The target is a response regulator receiver domain-containing protein from Maribacter, shown here as what may be one domain of it: MKVDTVCIIDDDPICVYGTKILLNHNNFVSANILVYEDGYEALNNLTSLLKSGQRMPDIILLDLNMPVMNGWEFLDKFQKLTFRNKPQVFIVSSHFDQSEIKKGRSYELVRDFISKPLIAKNLNDIIAMSKVAV

The starting design is a 92-residue minibinder: MPEYEELLLKKGLTEEEIESLFEEFVELAEKESGYDDREELEILFEFAVSFAEKGFSESRVKSFMKFFGGLDPELLKAWLSIYRYFKKLFNQ

Backbone model:
């Protein structure tokens, strides 16, 4: 199955653009890429999509450290929403410890943690994982 | 056609010149770091073209490629040489 839409939630422009390059090299993605620069923007726009009956992203690549609303604050609010098709959240971070892993696993929507750097192999793993039922 | 190739064609490079630059990067990467995965080297080549076109500073791209791209020091040095070539090209 082909991933239709990927959402990038990250405030660092070079990380966003680099991720877009990797997604464009991946034929499993149909080139629908949503980008939000913080959790507040992401929450507002994704909630608006949900309320209008539009398709939610299949995959959300979520950075934790963002201004305005960090990734944890986003998850706290986002996972309370009711979805027809649940997005799969992959937390992308350059460093995470055992307590952060335990915390992330408490969120039903969080599928896995992906270490930065986000390279082609990581993206291929994310796409492959997204096709496997939980 | 890859988007990065379109960018270079617009700057007046021929397909042959683009291929020659890529082969030069492949040779340099192999010589300096022993890295020889051509598919991954093409992705790295695209990063160099695209980041140069977007105008990110060398400091930012070096940090990104080192820590997030996972390039060892020798491969990073080779990559920065081709990045600097494209940075000059897009600043003309």
């Amino acid at each position: 199955m082909k991933v239709d839409t990927v959402c990038i939630i990250d405030d660092d422009p070079i990380c966003v653009y680099g991720t877009k390059i990797l997604l464009n090299h991946n034929n499993f993605v149909s080139a629908n890429i949503l980008v939000y620069e913080d959790g507040y923007e992401a929450l507002n726009n994704l909630t608006s999509l949900l309320k209008s009956g539009q398709r939610m992203p299949d995959i959300i690549l979520l950075d934790l450290n963002m201004p305005v609303m960090n990734g944890w604050e986003f998850l706290d609010k986002f996972q309370k929403l009711t979805f027809r098709n649940k997005p799969q959240v992959f937390i992308v971070s350059s460093h995470f410890d055992q307590s952060e892993i335990k915390k992330g696993r408490s969120y039903e929507l969080v599928r896995d943690f992906i270490s930065k750097p986000l390279i082609a192999k990581n993206l291929n793993d994310i796409i492959a994982m997204s096709k496997v039922a939980v | 056609m890859p988007e990065y190739e379109e960018l270079l064609l617009k700057k007046g490079l021929t397909e042959e010149e683009i291929e020659s630059l890529f082969e030069e990067f492949v040779e340099l990467a192999e010589k300096e770091s022993g890295y020889d995965d051509r598919e991954e080297l093409e992705i790295l080549f695209e990063f160099a073209v695209s980041f140069a076109e977007k105008g990110f500073s060398e400091s930012r791209v070096k940090s990104f490629m080192k820590f997030f791209g996972g390039l060892d020091p020798e491969l990073l040095k080779a990559w920065l040489s081709i990045y600097r070539y494209f940075k000059k090209l897009f600043n003309q």

Every structure and binding effect described here is predicted by computation, and none is measured.

The binder meets the target with its third and fourth helices. On helix 3, I43, E46, F47, S50, F51 and K54 run along the target helix bearing I14, Y17, G18, I21, L22 and H25. Binder F56, in the following loop, covers target P13, I14 and Y17. On helix 4, R60, V61 and F64 gather around target I14, while F68 rests on target P117. This design is the first reference, the one each mutant is built from and compared with until a better one replaces it.

Would you rate F64→K + F68→V as positive, negative or null for affinity? Negative, the prediction says. In the reference, binder F64 covers target I14 and C15, and F68 meets P117. The mutant cannot be placed reliably, so its contacts are unknown. Putting a charge beside nonpolar residues and shrinking a nearby ring could each be costly.

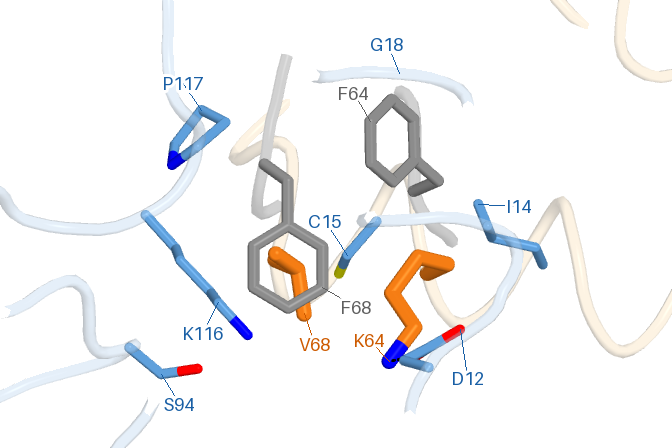
F64→K + F68→V near target I14, C15 and P117, with old side chains in gray, new ones in orange and target residues in blue. In every panel, a dashed line is a polar contact in that particular model; a bond that most other predictions lack is treated as absent in the text.

How does F56→V + F67→K alter recognition of the target? Predicted recognition worsens. Binder F56 spreads over target P13, I14 and Y17, whereas F67 only grazes K116 and P117. The mutant has no trustworthy placement. F56 has more contact to lose, though this pair alone cannot assign the blame.

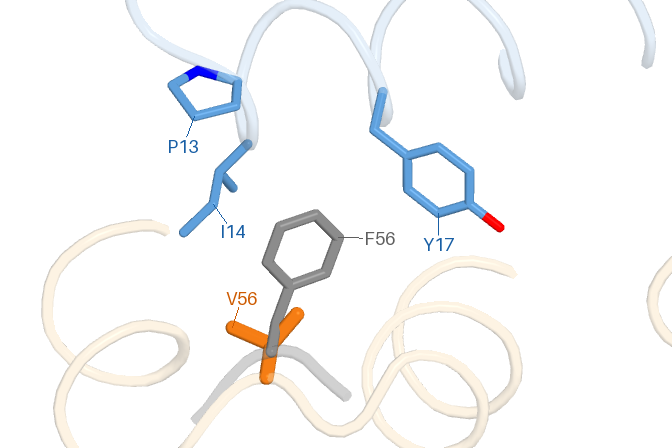
F56→V beside target P13, I14 and Y17.

Suppose someone claims that E40→I + F68→V binds better than the reference: do you agree? The prediction disagrees, as it binds worse. Binder E40 merely brushes target A120, and F68 lies against P117. No dependable arrangement emerges. Valine at 68 may be too short to reach the target's loop, but it is never tested alone.

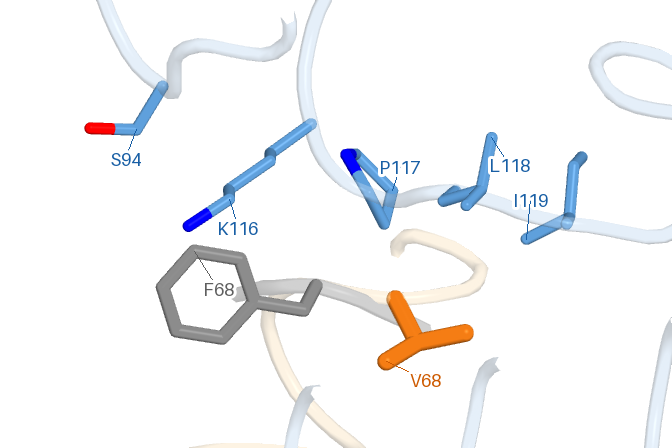
F68→V, laid onto the reference's pose, near target K116, P117 and L118.

If F51→L + R60→Y were the only difference from the reference, would binding stay the same? No, it is expected to decrease. Binder F51 touches target I14, Y17 and G18, and R60 forms a salt bridge with D12 while leaning on I14. The mutant's position is uncertain. Leucine offers less surface than phenylalanine, and tyrosine lacks the charge to pair with aspartate, so either could matter.

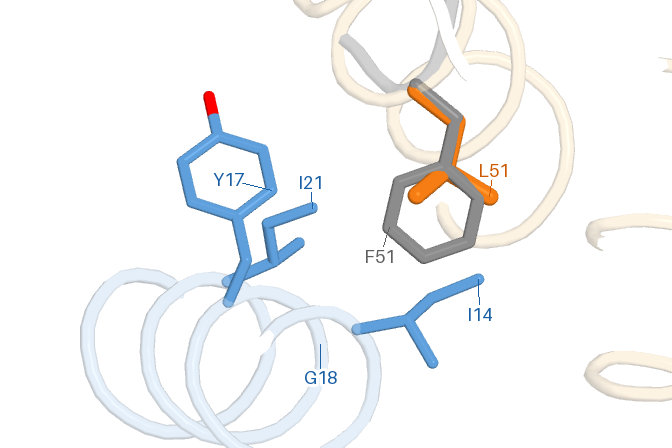
F51→L, laid onto the reference's pose, near target I14, Y17 and G18.

Plainly, does E40→K + R60→M help or harm binding? It is predicted to harm it, and no clear binding mode appears. The first substitution reverses a charge on the fringe, by target A120. At binder position 60, methionine might still lie along target I14 but cannot form the salt bridge to D12, which is a plausible cost.

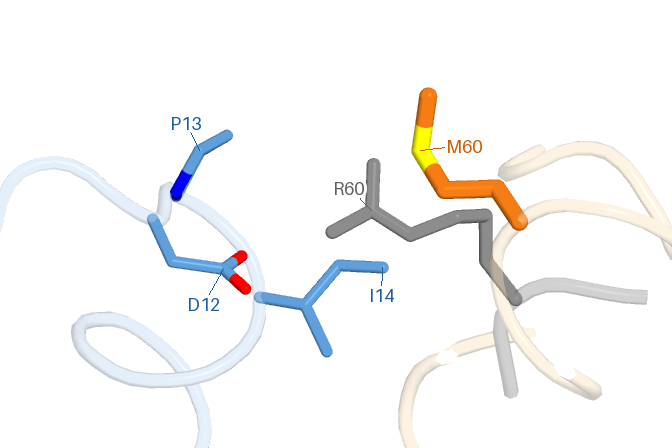
R60→M beside target D12, P13 and I14.

May I ask whether F56→V by itself loosens the binder's hold? Yes, the modelled hold is reduced, and the binder no longer settles convincingly. This time the effect belongs to a single substitution. A short, branched valine probably cannot span target P13, I14 and Y17 as the ring does, which could also account for the result with F56→V + F67→K.

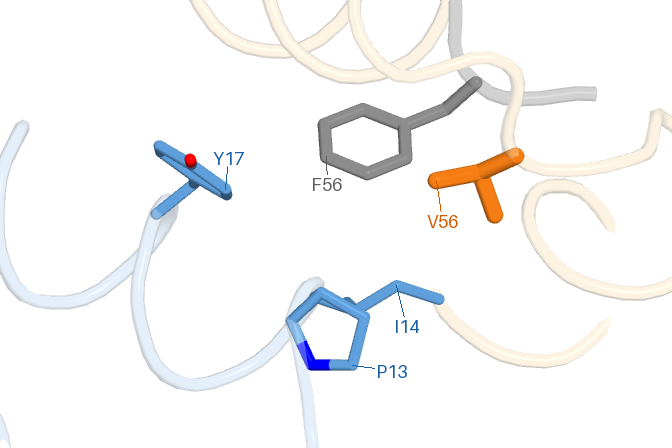
F56→V with target P13, I14 and Y17.

Is F68→Y positive, negative or null for affinity? Positive, by prediction. Binder F68 rests on target P117, and tyrosine keeps that contact while also reaching K116. A ring with a polar tip seems to suit this loop, where nonpolar side chains lie beside backbone groups. The mutant becomes the reference.

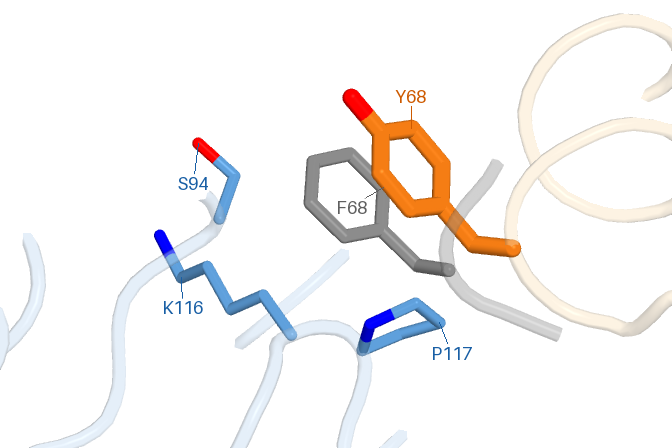
F68→Y near target S94, K116 and P117.

What does E46→D + R60→F do to recognition? It worsens greatly in the model. Binder E46 lies against target I21 and hydrogen-bonds to H25, while R60 pairs with D12. The mutant finds no reliable fit. Aspartate keeps the charge at 46 with less reach, whereas phenylalanine erases the charge at 60. Losing that salt bridge is a recurring suspect, though always alongside another change.

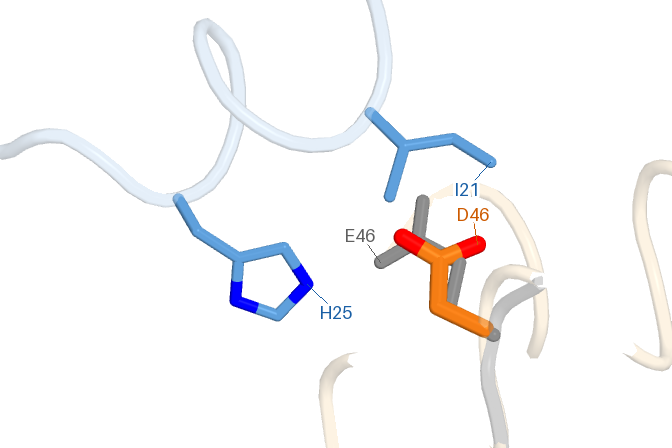
E46→D, laid onto the reference's pose, beside target I21 and H25.

Would you agree that P2→K + S50→V makes a better binder? The prediction agrees, by a wide margin. Binder P2 has no steady contact, but lysine there lies against target H25. S50 only skims target I21 in the reference, while valine sits firmly against it, plausibly because a small hydrophobic group suits isoleucine better than a hydroxyl does. Binder Y68 also trades its P117 contact for a hydrogen bond to the backbone of target A120. The credit cannot be divided, and both substitutions enter the reference.

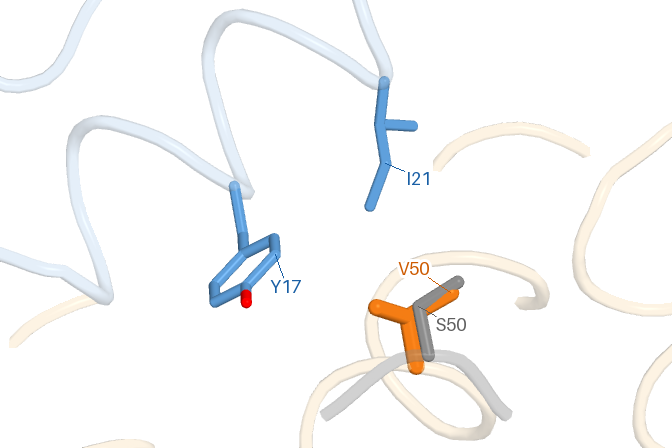
S50→V beside target Y17 and I21.

With I43→S + E46→S as the only difference, would binding remain the same? No, it is computed to fall sharply. Binder I43 nestles against target L22 and H25, and E46 touches I21 and bonds to H25. The mutant's placement is unresolved. Small serines probably leave this end of the target helix uncovered, removing both a hydrophobic contact and an acidic partner for the histidine.

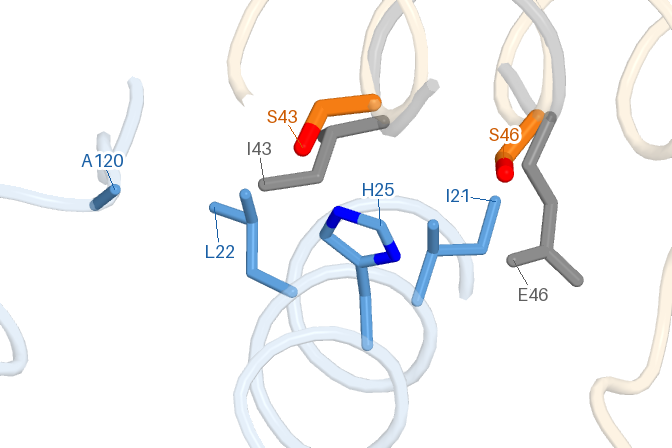
I43→S + E46→S near target I21, L22 and H25.

Does E46→D + F67→K help or harm? It helps, according to the model. Binder D46 keeps both the contact with target I21 and the hydrogen bond to H25. K67 rests on target P117 as F67 does, presumably through its hydrocarbon stem. Elsewhere, binder V50 gains contact with target Y17 as F51 loses it, and Y68 gives up its bond to A120. These shifts do not clearly explain the gain. Both substitutions appear earlier in weaker mutants, a reminder that a pair's result is no verdict on each member. Both join the reference.

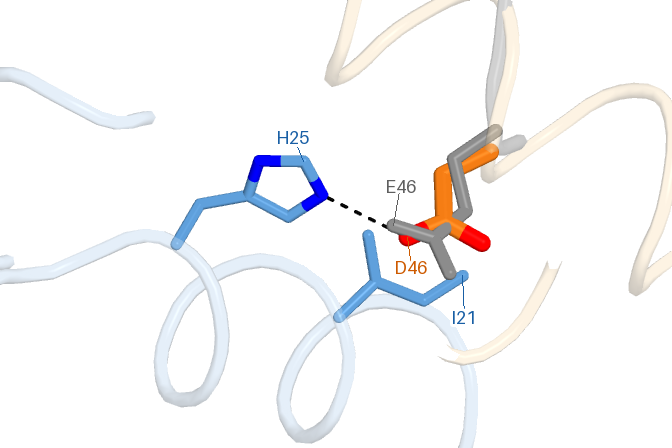
E46→D beside target I21 and H25.

Might F64→L reduce how well the binder holds on? Yes, the predicted hold is much weaker. Leucine touches target I14 and P117 just as binder F64 does, although binder I43 loses contact with target L22. The contacts alone hardly explain so large a drop. Perhaps the broad ring fills the space between the target's helix and loop more completely and keeps the binder seated.

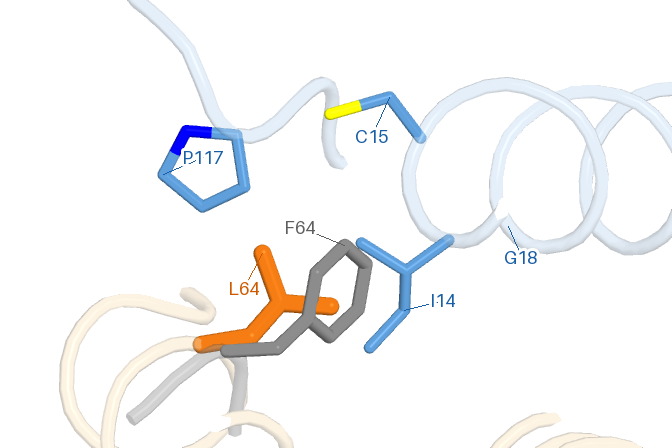
F64→L among target I14, C15, G18 and P117.

How would you rate D46→F + Y68→F for affinity? Strongly negative, in the prediction. Binder D46 bonds to target H25 beside I21, and Y68 now lies against target L22, L118 and I119. The mutant cannot be positioned with assurance. Phenylalanine at 46 adds bulk and cannot make that hydrogen bond, while the change at 68 undoes an earlier gain, so both may contribute.

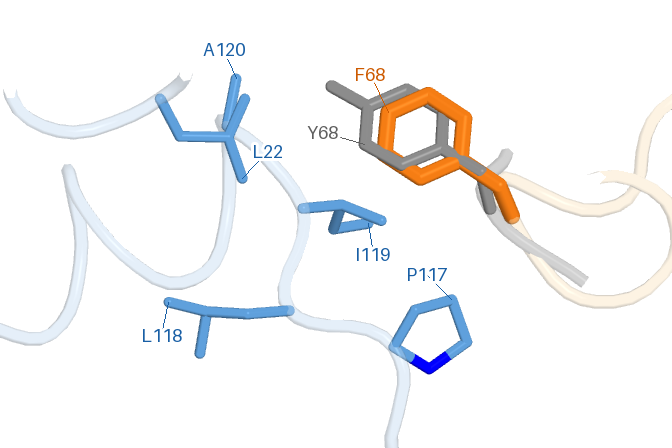
Y68→F near target L22, L118, I119 and A120.

How does K67→S change recognition? Predicted recognition is about the same. Serine touches target P117 as lysine does, suggesting that binder position 67 needs neither a long side chain nor a positive charge. The reference keeps K67.

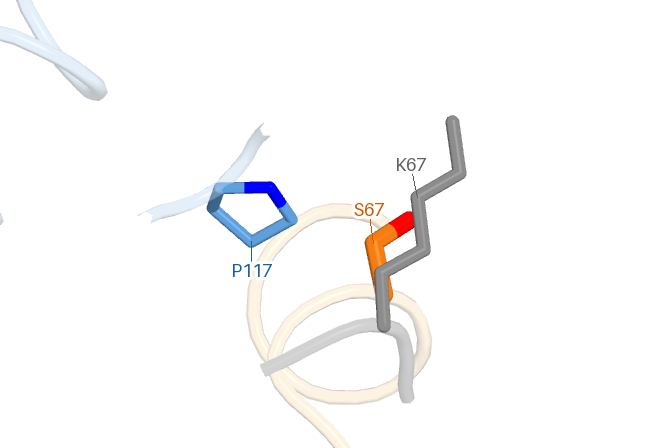
K67→S beside target P117.

Is it fair to claim that K2→Q + V50→W beats the reference? No, it is modelled to bind far worse. Binder K2 leans on target H25, and V50 fits against Y17 and I21. The mutant has no well-defined seat. Tryptophan may be too large for a spot that suits valine, though the loss of the lysine could also count.

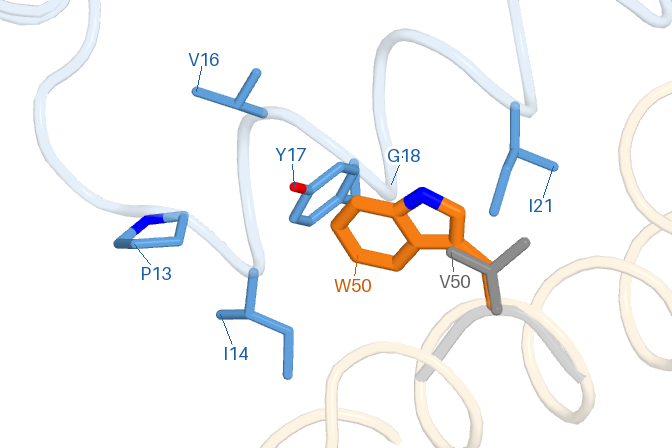
V50→W, laid onto the reference's pose, near target Y17, G18 and I21.

If only K54→R + K67→I changed, would binding hold steady? No, it is expected to decrease. Binder R54 keeps lysine's contact with target Y17 and adds a hydrogen bond to it, while I67 still touches target P117. The contacts do not explain the decline, and they show that an added hydrogen bond need not mean a better design.

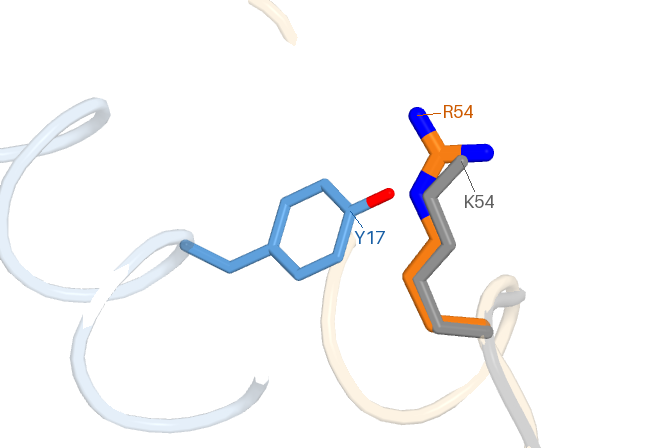
K54→R beside target Y17.

In plain terms, does F56→E + Y68→D help or harm? It harms predicted binding severely, leaving no credible placement. Binder F56 covers target P13, I14 and Y17, and Y68 covers L22, L118 and I119. Both substitutions replace a ring with an acid at a largely nonpolar patch, where shedding water from a charge is likely to be expensive.

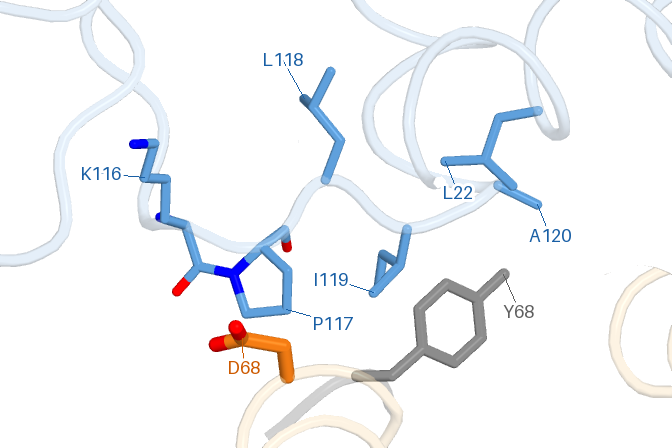
Y68→D, laid onto the reference's pose, near target L22, L118 and I119.

The best design overall carries P2→K + E46→D + S50→V + F67→K + F68→Y. It is predicted to bind far better than the start, with a confidently modelled interface. Its sequence is: MKEYEELLLKKGLTEEEIESLFEEFVELAEKESGYDDREELEILFDFAVVFAEKGFSESRVKSFMKKYGGLDPELLKAWLSIYRYFKKLFNQ

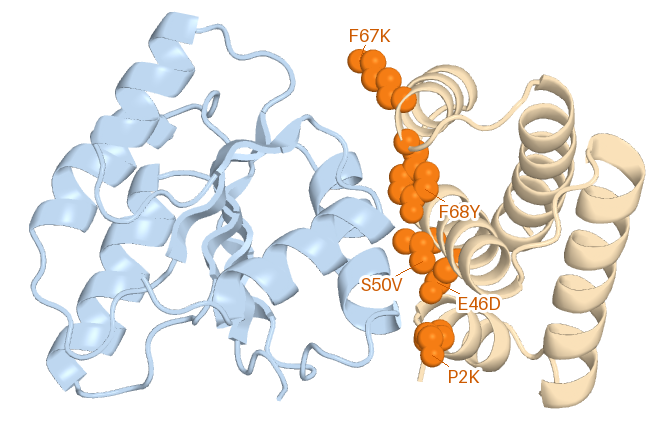
The final complex, with the target in pale blue, the binder in pale orange and the side chains that differ from the start as orange spheres.

The predictions favor a binder that covers the target's helix from P13 to H25 and its loop from P117 to I119 with well-fitted, mostly hydrophobic side chains. Single substitutions give the clearest support to three binder rings: F56 over target P13, I14 and Y17, F64 between I14 and P117, and Y68 against L22, L118 and I119. Binder I43, F47, F51 and a compact V50 complete the surface along the target helix. Their support comes from paired changes or, for F47, from contacts alone.

Around that core, the favored design has binder R60 paired with target D12, an acidic D46 bonded to H25, K2 and E42 also beside H25, and K54 along Y17. Position 67 accepts lysine or serine about equally. The predictions argue against shrinking the rings at 56 and 64. Less certainly, since these changes come in pairs, they also discourage putting charges on the nonpolar patches, crowding position 50, stripping 43 and 46 down to serine, and giving up the polar partners of target D12 and H25.